Editing a minibinder against transcription elongation factor GreA

The starting design was a 70-residue minibinder that laid two helices against transcription elongation factor GreA, from bacterial candidate phyla. Nothing was measured in the lab: the structures and the outcomes were all computed predictions.

Target sequence: MTQRTKKFILTHEGLVSLKREYNELIDIKRPAVTQRIQRAREFGDLSENSEYDAAKDEQTLLESRISQLEEVLRKAQIIEPAQKTDFVIIGSTVVVEVDGEVDEFTIVGTMEADPAKRKISNESPVGAALLGTKVGEVIEVATTIVRAKYKILEIK

Starting design: SLEEIAEALLEFLVDMADGIQEIAFVVEKSESASEELKEEIRKALKKAEEIYYQFEMIYFALLREIRRQQ

The binder's second helix made most of the contacts. Its Met57 lay against the target's Val126, Val141 and Val146, its Phe60 against Phe105, Pro115, Arg118 and Ile120, and its Arg64, Arg67 and Arg68 faced an acidic patch formed by Asp99, Glu101 and Asp103. The first helix rested more lightly, through its Leu10 and Phe25.

The first candidate put asparagine in place of Glu22, serine in place of Lys29 and leucine in place of Glu56. Glu22 had grazed target Leu61 and Ser64, Lys29 target Ser67 and Glu71, and Glu56 target Pro115, Ile120 and Ser124. The prediction was a large loss in affinity. Leu56 settled against target Pro115 while Ser29 lost touch, small changes that did not explain the drop.

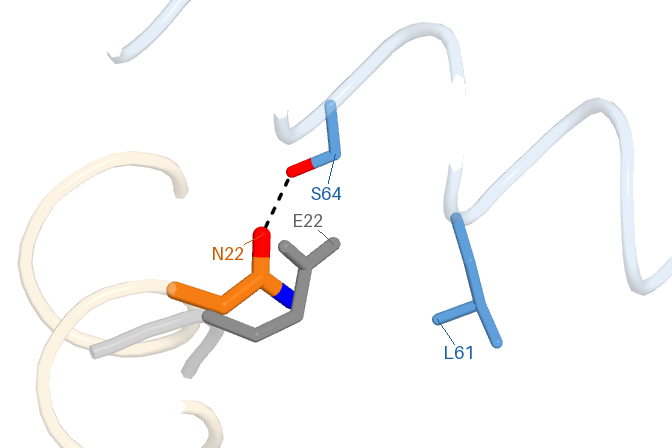
Asparagine in place of Glu22 near target Leu61 and Ser64, with the old side chain gray, the new one orange and target residues blue. Throughout, dashed lines are the polar contacts of just the one model drawn; the discussion ignores those that don't recur across predictions.

The next had methionine in place of Gln21, leucine in place of both Phe25 and Arg64, and tyrosine in place of Gln54. Phe25 had touched target Gln68, Gln54 had hydrogen-bonded to target Thr144, and Arg64 had formed salt bridges with target Asp99 and Asp103. Modelled in complex, it seemed a much weaker binder. It could not be placed reliably, perhaps partly because leucine cannot pair with acidic side chains.

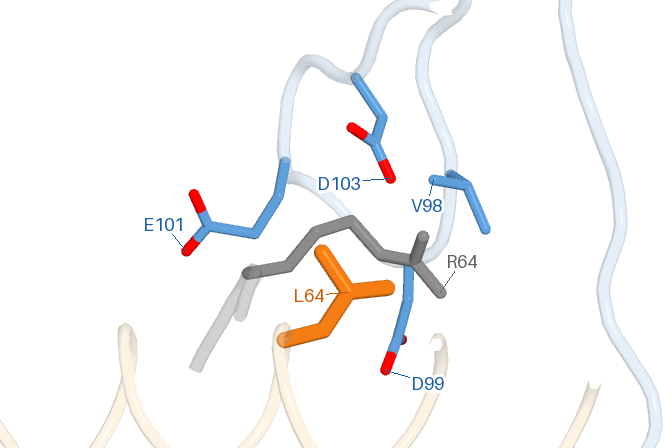
Leucine in place of Arg64, with target Val98, Asp99, Glu101 and Asp103.

Another combined alanine in place of Val26, methionine in place of Glu35, glutamine in place of Glu56 and aspartate in place of Arg64. Only Arg64, at the acidic patch, had made substantial contact. This form was predicted to perform far worse than the baseline, still the starting design. Its position was uncertain, and repulsion between Asp64 and the target's acids was a plausible contributor.

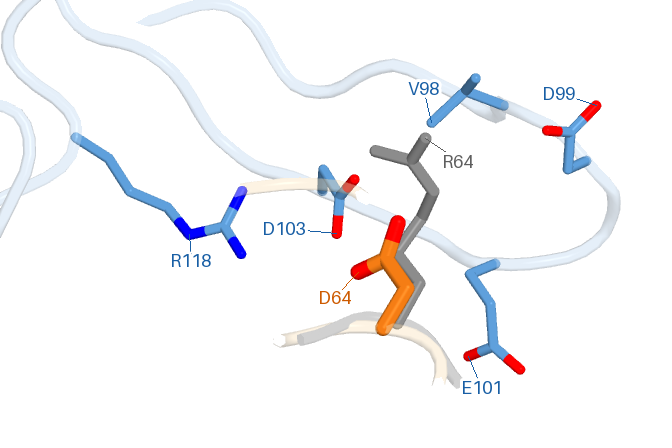
Aspartate in place of Arg64, with target Asp99, Glu101, Asp103 and Arg118.

Phenylalanine in place of Leu10 came with proline in place of both Arg42 and Glu56, and asparagine in place of Arg68. Leu10 had rested on target Pro115 and Ala116, and Arg68 had paired with target Glu101. Together the edits shifted predicted binding very unfavorably. No dependable arrangement emerged, possibly because prolines disrupt helices and both fell in the main binding helix.

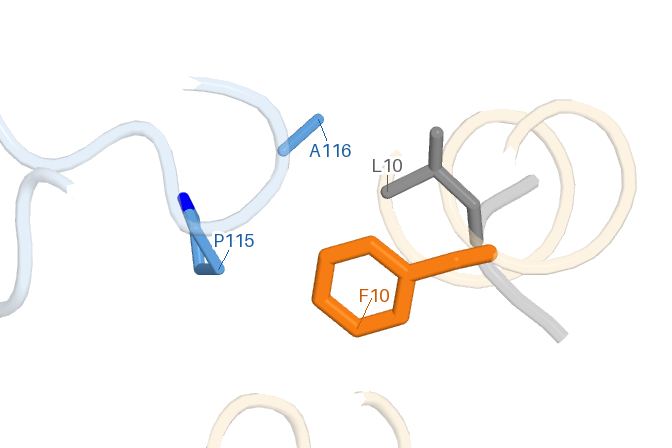
Phenylalanine in place of Leu10, beside target Pro115 and Ala116.

The fifth candidate carried phenylalanine in place of Leu13, glycine in place of Lys29, histidine in place of Tyr59 and leucine in place of Arg64. Tyr59 had leaned on target Pro115, and Arg64 on the acidic patch. It showed a large loss in computed affinity. The complex was poorly defined. Losing the arginine was again a suspect, though glycine may also have loosened the first helix.

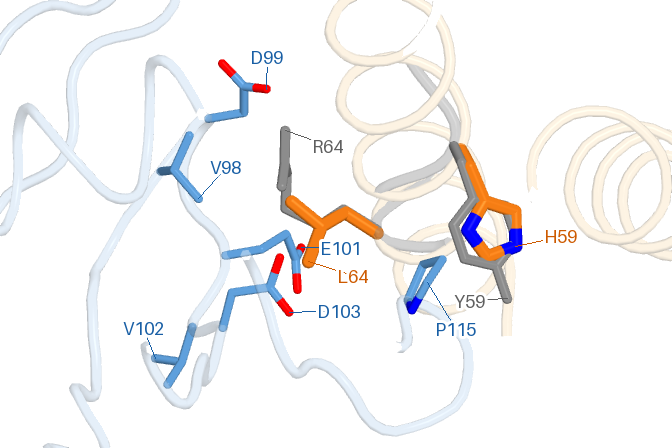
Leucine in place of Arg64 and histidine in place of Tyr59, laid onto the earlier design's pose beside target Asp99, Asp103 and Pro115.

Next came isoleucine in place of Arg42, phenylalanine in place of Tyr53 and leucine in place of Phe60. Tyr53 had lain along target Glu123, Ser124 and Pro125, and Phe60 in the site around target Phe105. The modelled variant appeared to bind far more weakly. Phe53 kept the tyrosine's partners, but Leu60 held only target Phe105, suggesting that leucine was too small to span the site.

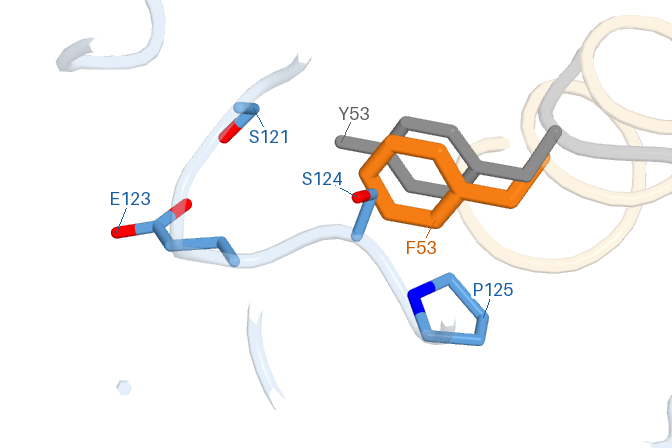
Phenylalanine in place of Tyr53, with target Ser121, Glu123, Ser124 and Pro125.

Leucine in place of Gln54, glutamate in place of Phe60 and asparagine in place of Arg68 altered residues that had touched the target around Ile145, Phe105 and Glu101, respectively. In the prediction, this form fell far below the baseline. It found no reliable seat on the target. A charge in Phe60's largely hydrophobic site was one likely cost.

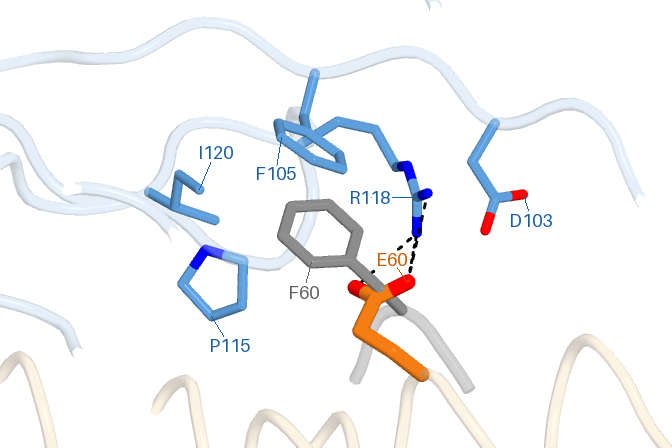
Glutamate in place of Phe60, among target Phe105, Pro115, Arg118 and Ile120.

The eighth candidate had isoleucine in place of Leu13, leucine in place of Gln21, asparagine in place of Glu28 and glutamate in place of Arg64. Apart from the salt-bridging Arg64, these had made little or no contact. The edits moved expected binding sharply downward. The binding geometry was unresolved, consistent with an acid being unwelcome at the acidic patch.

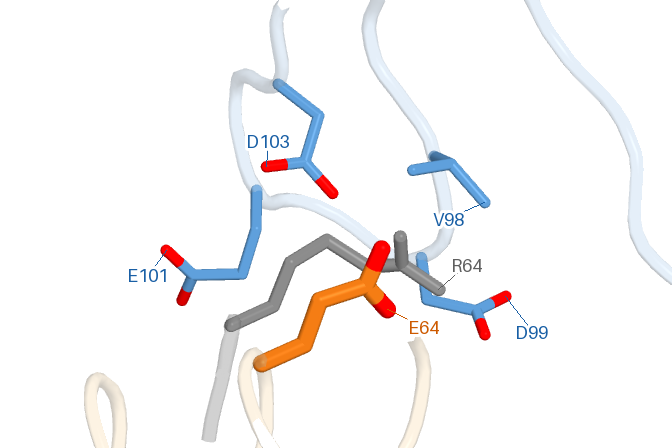
Glutamate in place of Arg64, with target Val98, Asp99, Glu101 and Asp103.

The ninth put glutamine in place of Ala17, leucine in place of Glu22, isoleucine in place of Leu37 and threonine in place of Gln54. Only Gln54 had been closely engaged, with target Thr143, Thr144 and Ile145. The result was a gain in predicted affinity, and all four edits entered the baseline. Gln17 hydrogen-bonded to the backbone of target Ala113, and Thr54 lay against target Ile145 and Val146. The extra anchor for the first helix may have helped, though no edit was tested alone.

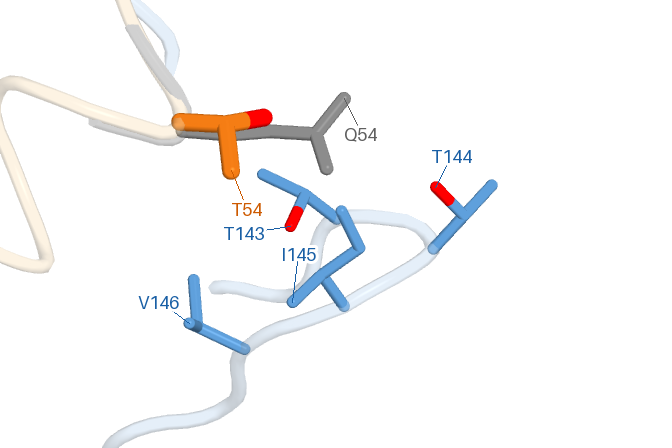
Threonine in place of Gln54, beside target Thr143, Thr144, Ile145 and Val146.

Then came asparagine in place of Leu13, phenylalanine in place of Tyr52, glutamate in place of Tyr53 and methionine in place of Glu56. In the new baseline, Leu13 had touched target Pro115, and Tyr53 target Ser124 and Pro125. As modelled, this was seemingly a much weaker binder. Glu53 kept those partners. Target Pro115 gained the binder's Met56 and Val14 but lost positions 13 and 59, perhaps a poor exchange of hydrophobic cover.

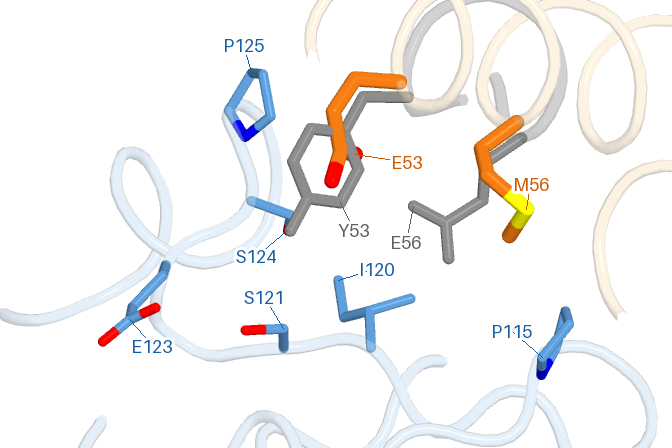
Glutamate in place of Tyr53 and methionine in place of Glu56, with target Pro115, Ile120, Ser124 and Pro125.

Another candidate had tyrosine in place of Thr54, valine in place of Ile58, aspartate in place of Leu63 and histidine in place of Arg68. Thr54 and Ile58 had shared target Val146, Leu63 had brushed target Arg118, and Arg68 had touched target Glu101. It was predicted to perform worse than the baseline. Asp63 formed a salt bridge with target Arg118, and His68 a hydrogen bond with target Glu101. These apparently did not offset Val58's shorter reach and the loss of Gln17's hydrogen bond.

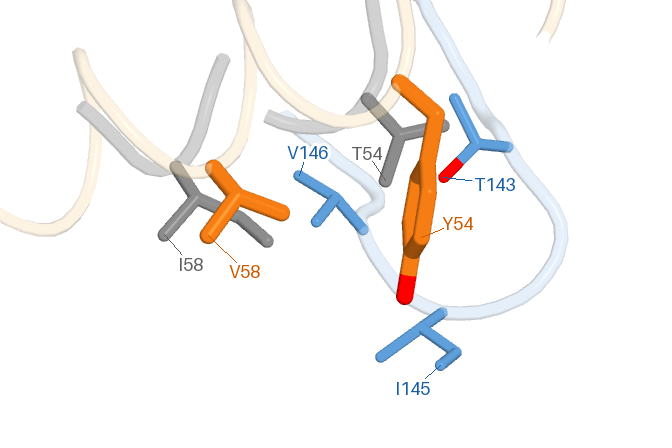
Tyrosine in place of Thr54 and valine in place of Ile58, with target Thr143, Ile145 and Val146.

Tyrosine in place of Asp18, histidine in place of Phe25 and asparagine in place of Val27 all fell in the first helix. Only Phe25 had made steady contact, with target Ser67, Gln68 and Glu71. The edits shifted predicted binding favorably and were carried forward. His25 kept that packing and added hydrogen bonds to target Ser67, Glu71 and the Gln68 backbone, while Tyr18 lay against target Arg65. Rings with polar groups probably suited this polar target helix.

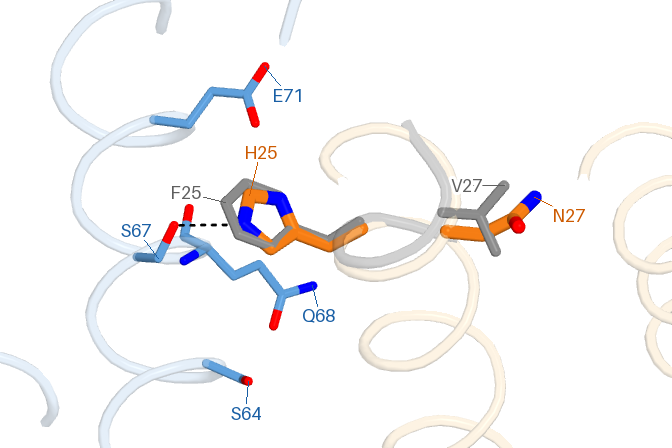
Histidine in place of Phe25 and asparagine in place of Val27, with target Ser64, Ser67, Gln68 and Glu71.

The next candidate used isoleucine in place of Leu10, histidine in place of Leu22, alanine in place of Glu56 and valine in place of Leu63. Leu10 had touched target Pro115 and Ala116, and Leu22 target Ser64, while the others were peripheral. A large loss in affinity was computed. Ile10 kept its partners and His22 hydrogen-bonded to target Ser64. However, Gln21 lost a hydrogen bond to the target's Thr110 backbone and His25 its packing against target Glu71, hinting at a displaced first helix.

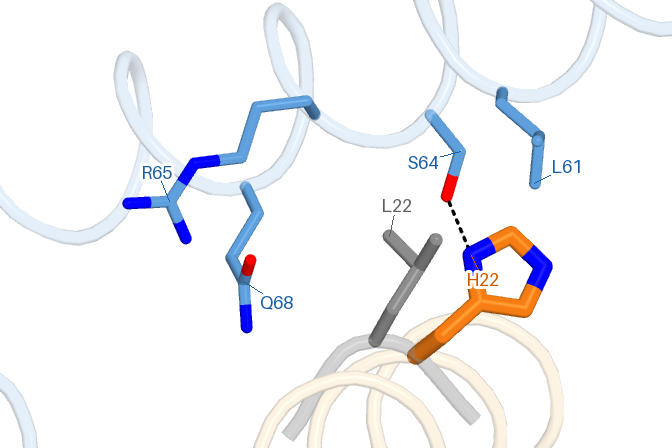
Histidine in place of Leu22, with target Leu61, Ser64, Arg65 and Gln68.

Phenylalanine in place of Gln17 and arginine in place of Gln21 came with lysine in place of Arg64. The glutamines had bonded to the target backbone at Ala113 and Thr110, and Arg64 to target Asp99 and Asp103. The modelled variant seemed a weaker binder. All three new side chains packed against the target, but those hydrogen bonds and salt bridges were gone. Positive charge alone was apparently not enough to reproduce arginine's pairing.

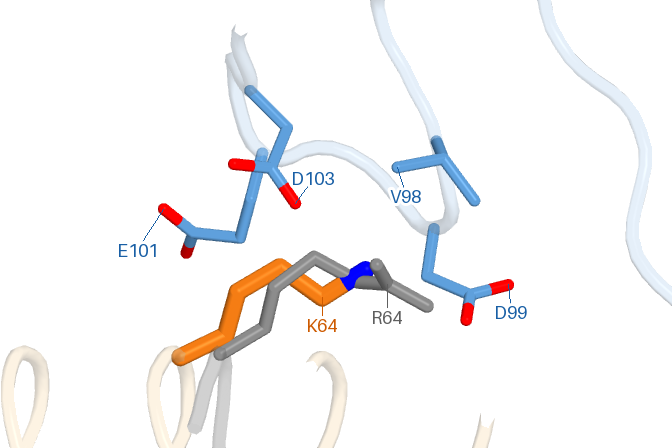
Lysine in place of Arg64, with target Val98, Asp99, Glu101 and Asp103.

Another put alanine in place of Gln17, glutamate in place of Tyr18, phenylalanine in place of His25 and glutamine in place of Lys43. The first three had engaged target Ala113, Arg65 and the surface around Gln68, respectively. This form performed worse than the baseline in the prediction. Ala17 and Glu18 made no lasting contact, and Phe25 packed without hydrogen bonds, which probably undid the first helix's earlier gains.

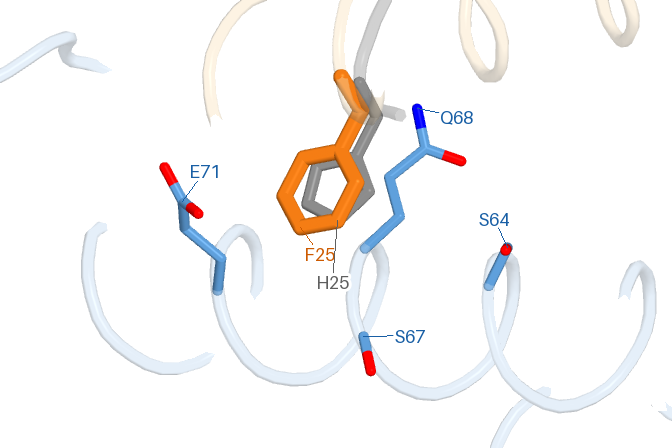
Phenylalanine in place of His25, with target Ser64, Ser67, Gln68 and Glu71.

Methionine in place of Leu10 was combined with isoleucine in place of Gln21 and phenylalanine in place of His25. Leu10 had covered target Pro115 and Ala116, while the other two had hydrogen-bonded around target Thr110 and Gln68. Expected binding shifted very unfavorably. Met10 kept leucine's contacts, but the hydrogen bonds from binder positions 17, 21 and 25 disappeared, the likeliest cause.

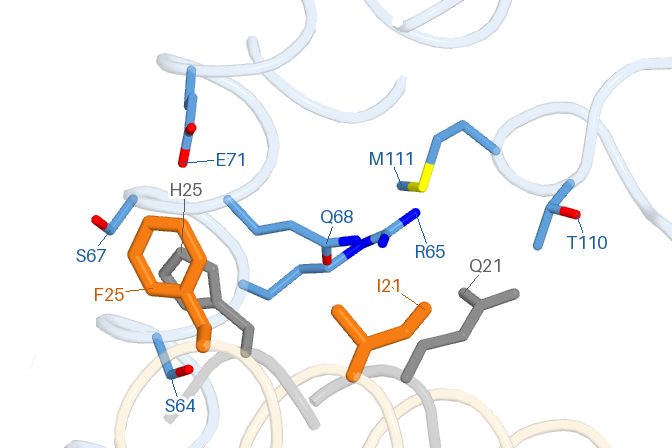
Phenylalanine in place of His25 and isoleucine in place of Gln21, with target Ser67, Gln68, Glu71, Thr110 and Met111.

The seventeenth candidate had phenylalanine in place of Tyr52, alanine in place of Tyr53, serine in place of Thr54 and isoleucine in place of Phe60. The latter three had sat against the target around Pro125, Ile145 and Phe105, respectively. The prediction was a large loss in affinity. No trustworthy complex emerged, perhaps because the smaller side chains left too little packing surface.

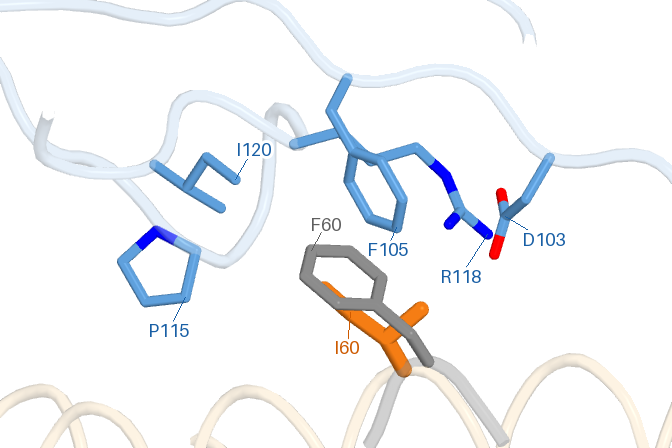
Isoleucine in place of Phe60, among target Phe105, Pro115, Arg118 and Ile120.

The best design overall was the twelfth candidate, which carried Gln17, Tyr18, Leu22, His25, Asn27, Ile37 and Thr54. Its interface was modelled with confidence, and it was predicted to bind far better than the start.

Final design: SLEEIAEALLEFLVDMQYGIQLIAHVNEKSESASEEIKEEIRKALKKAEEIYYTFEMIYFALLREIRRQQ

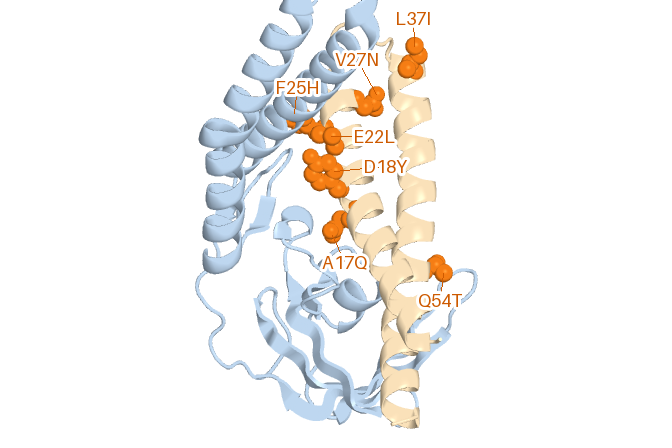
The final complex, with the target pale blue, the binder pale orange and the side chains that differ from the start as orange spheres.

The predictions favored a hydrophobic center on the binder's second helix, with an aromatic ring at position 60 spanning target Phe105, Pro115, Arg118 and Ile120. The binder's Tyr53, Thr54, Met57 and Ile58 extended that packing toward target Pro125 and Val146. At the acidic patch they favored arginine, especially at binder position 64, flanked by Arg67 and Arg68. The binder's Met57 and Arg67 were never edited, so their importance rested on contacts alone.

On the first helix, they favored hydrogen-bonding side chains: glutamines at 17 and 21 reaching the target backbone, and histidine at 25 facing target Ser67 and Glu71, with Leu10, Tyr18 and Leu22 adding packing. They went against candidates with an acid, leucine or even lysine at 64, a smaller or charged residue at 60, nonpolar replacements at 17, 21 or 25, or prolines within a helix. Every candidate that replaced the binder's lightly engaged Glu56 also fared far worse. Because edits always came in groups, each of these preferences remained an inference.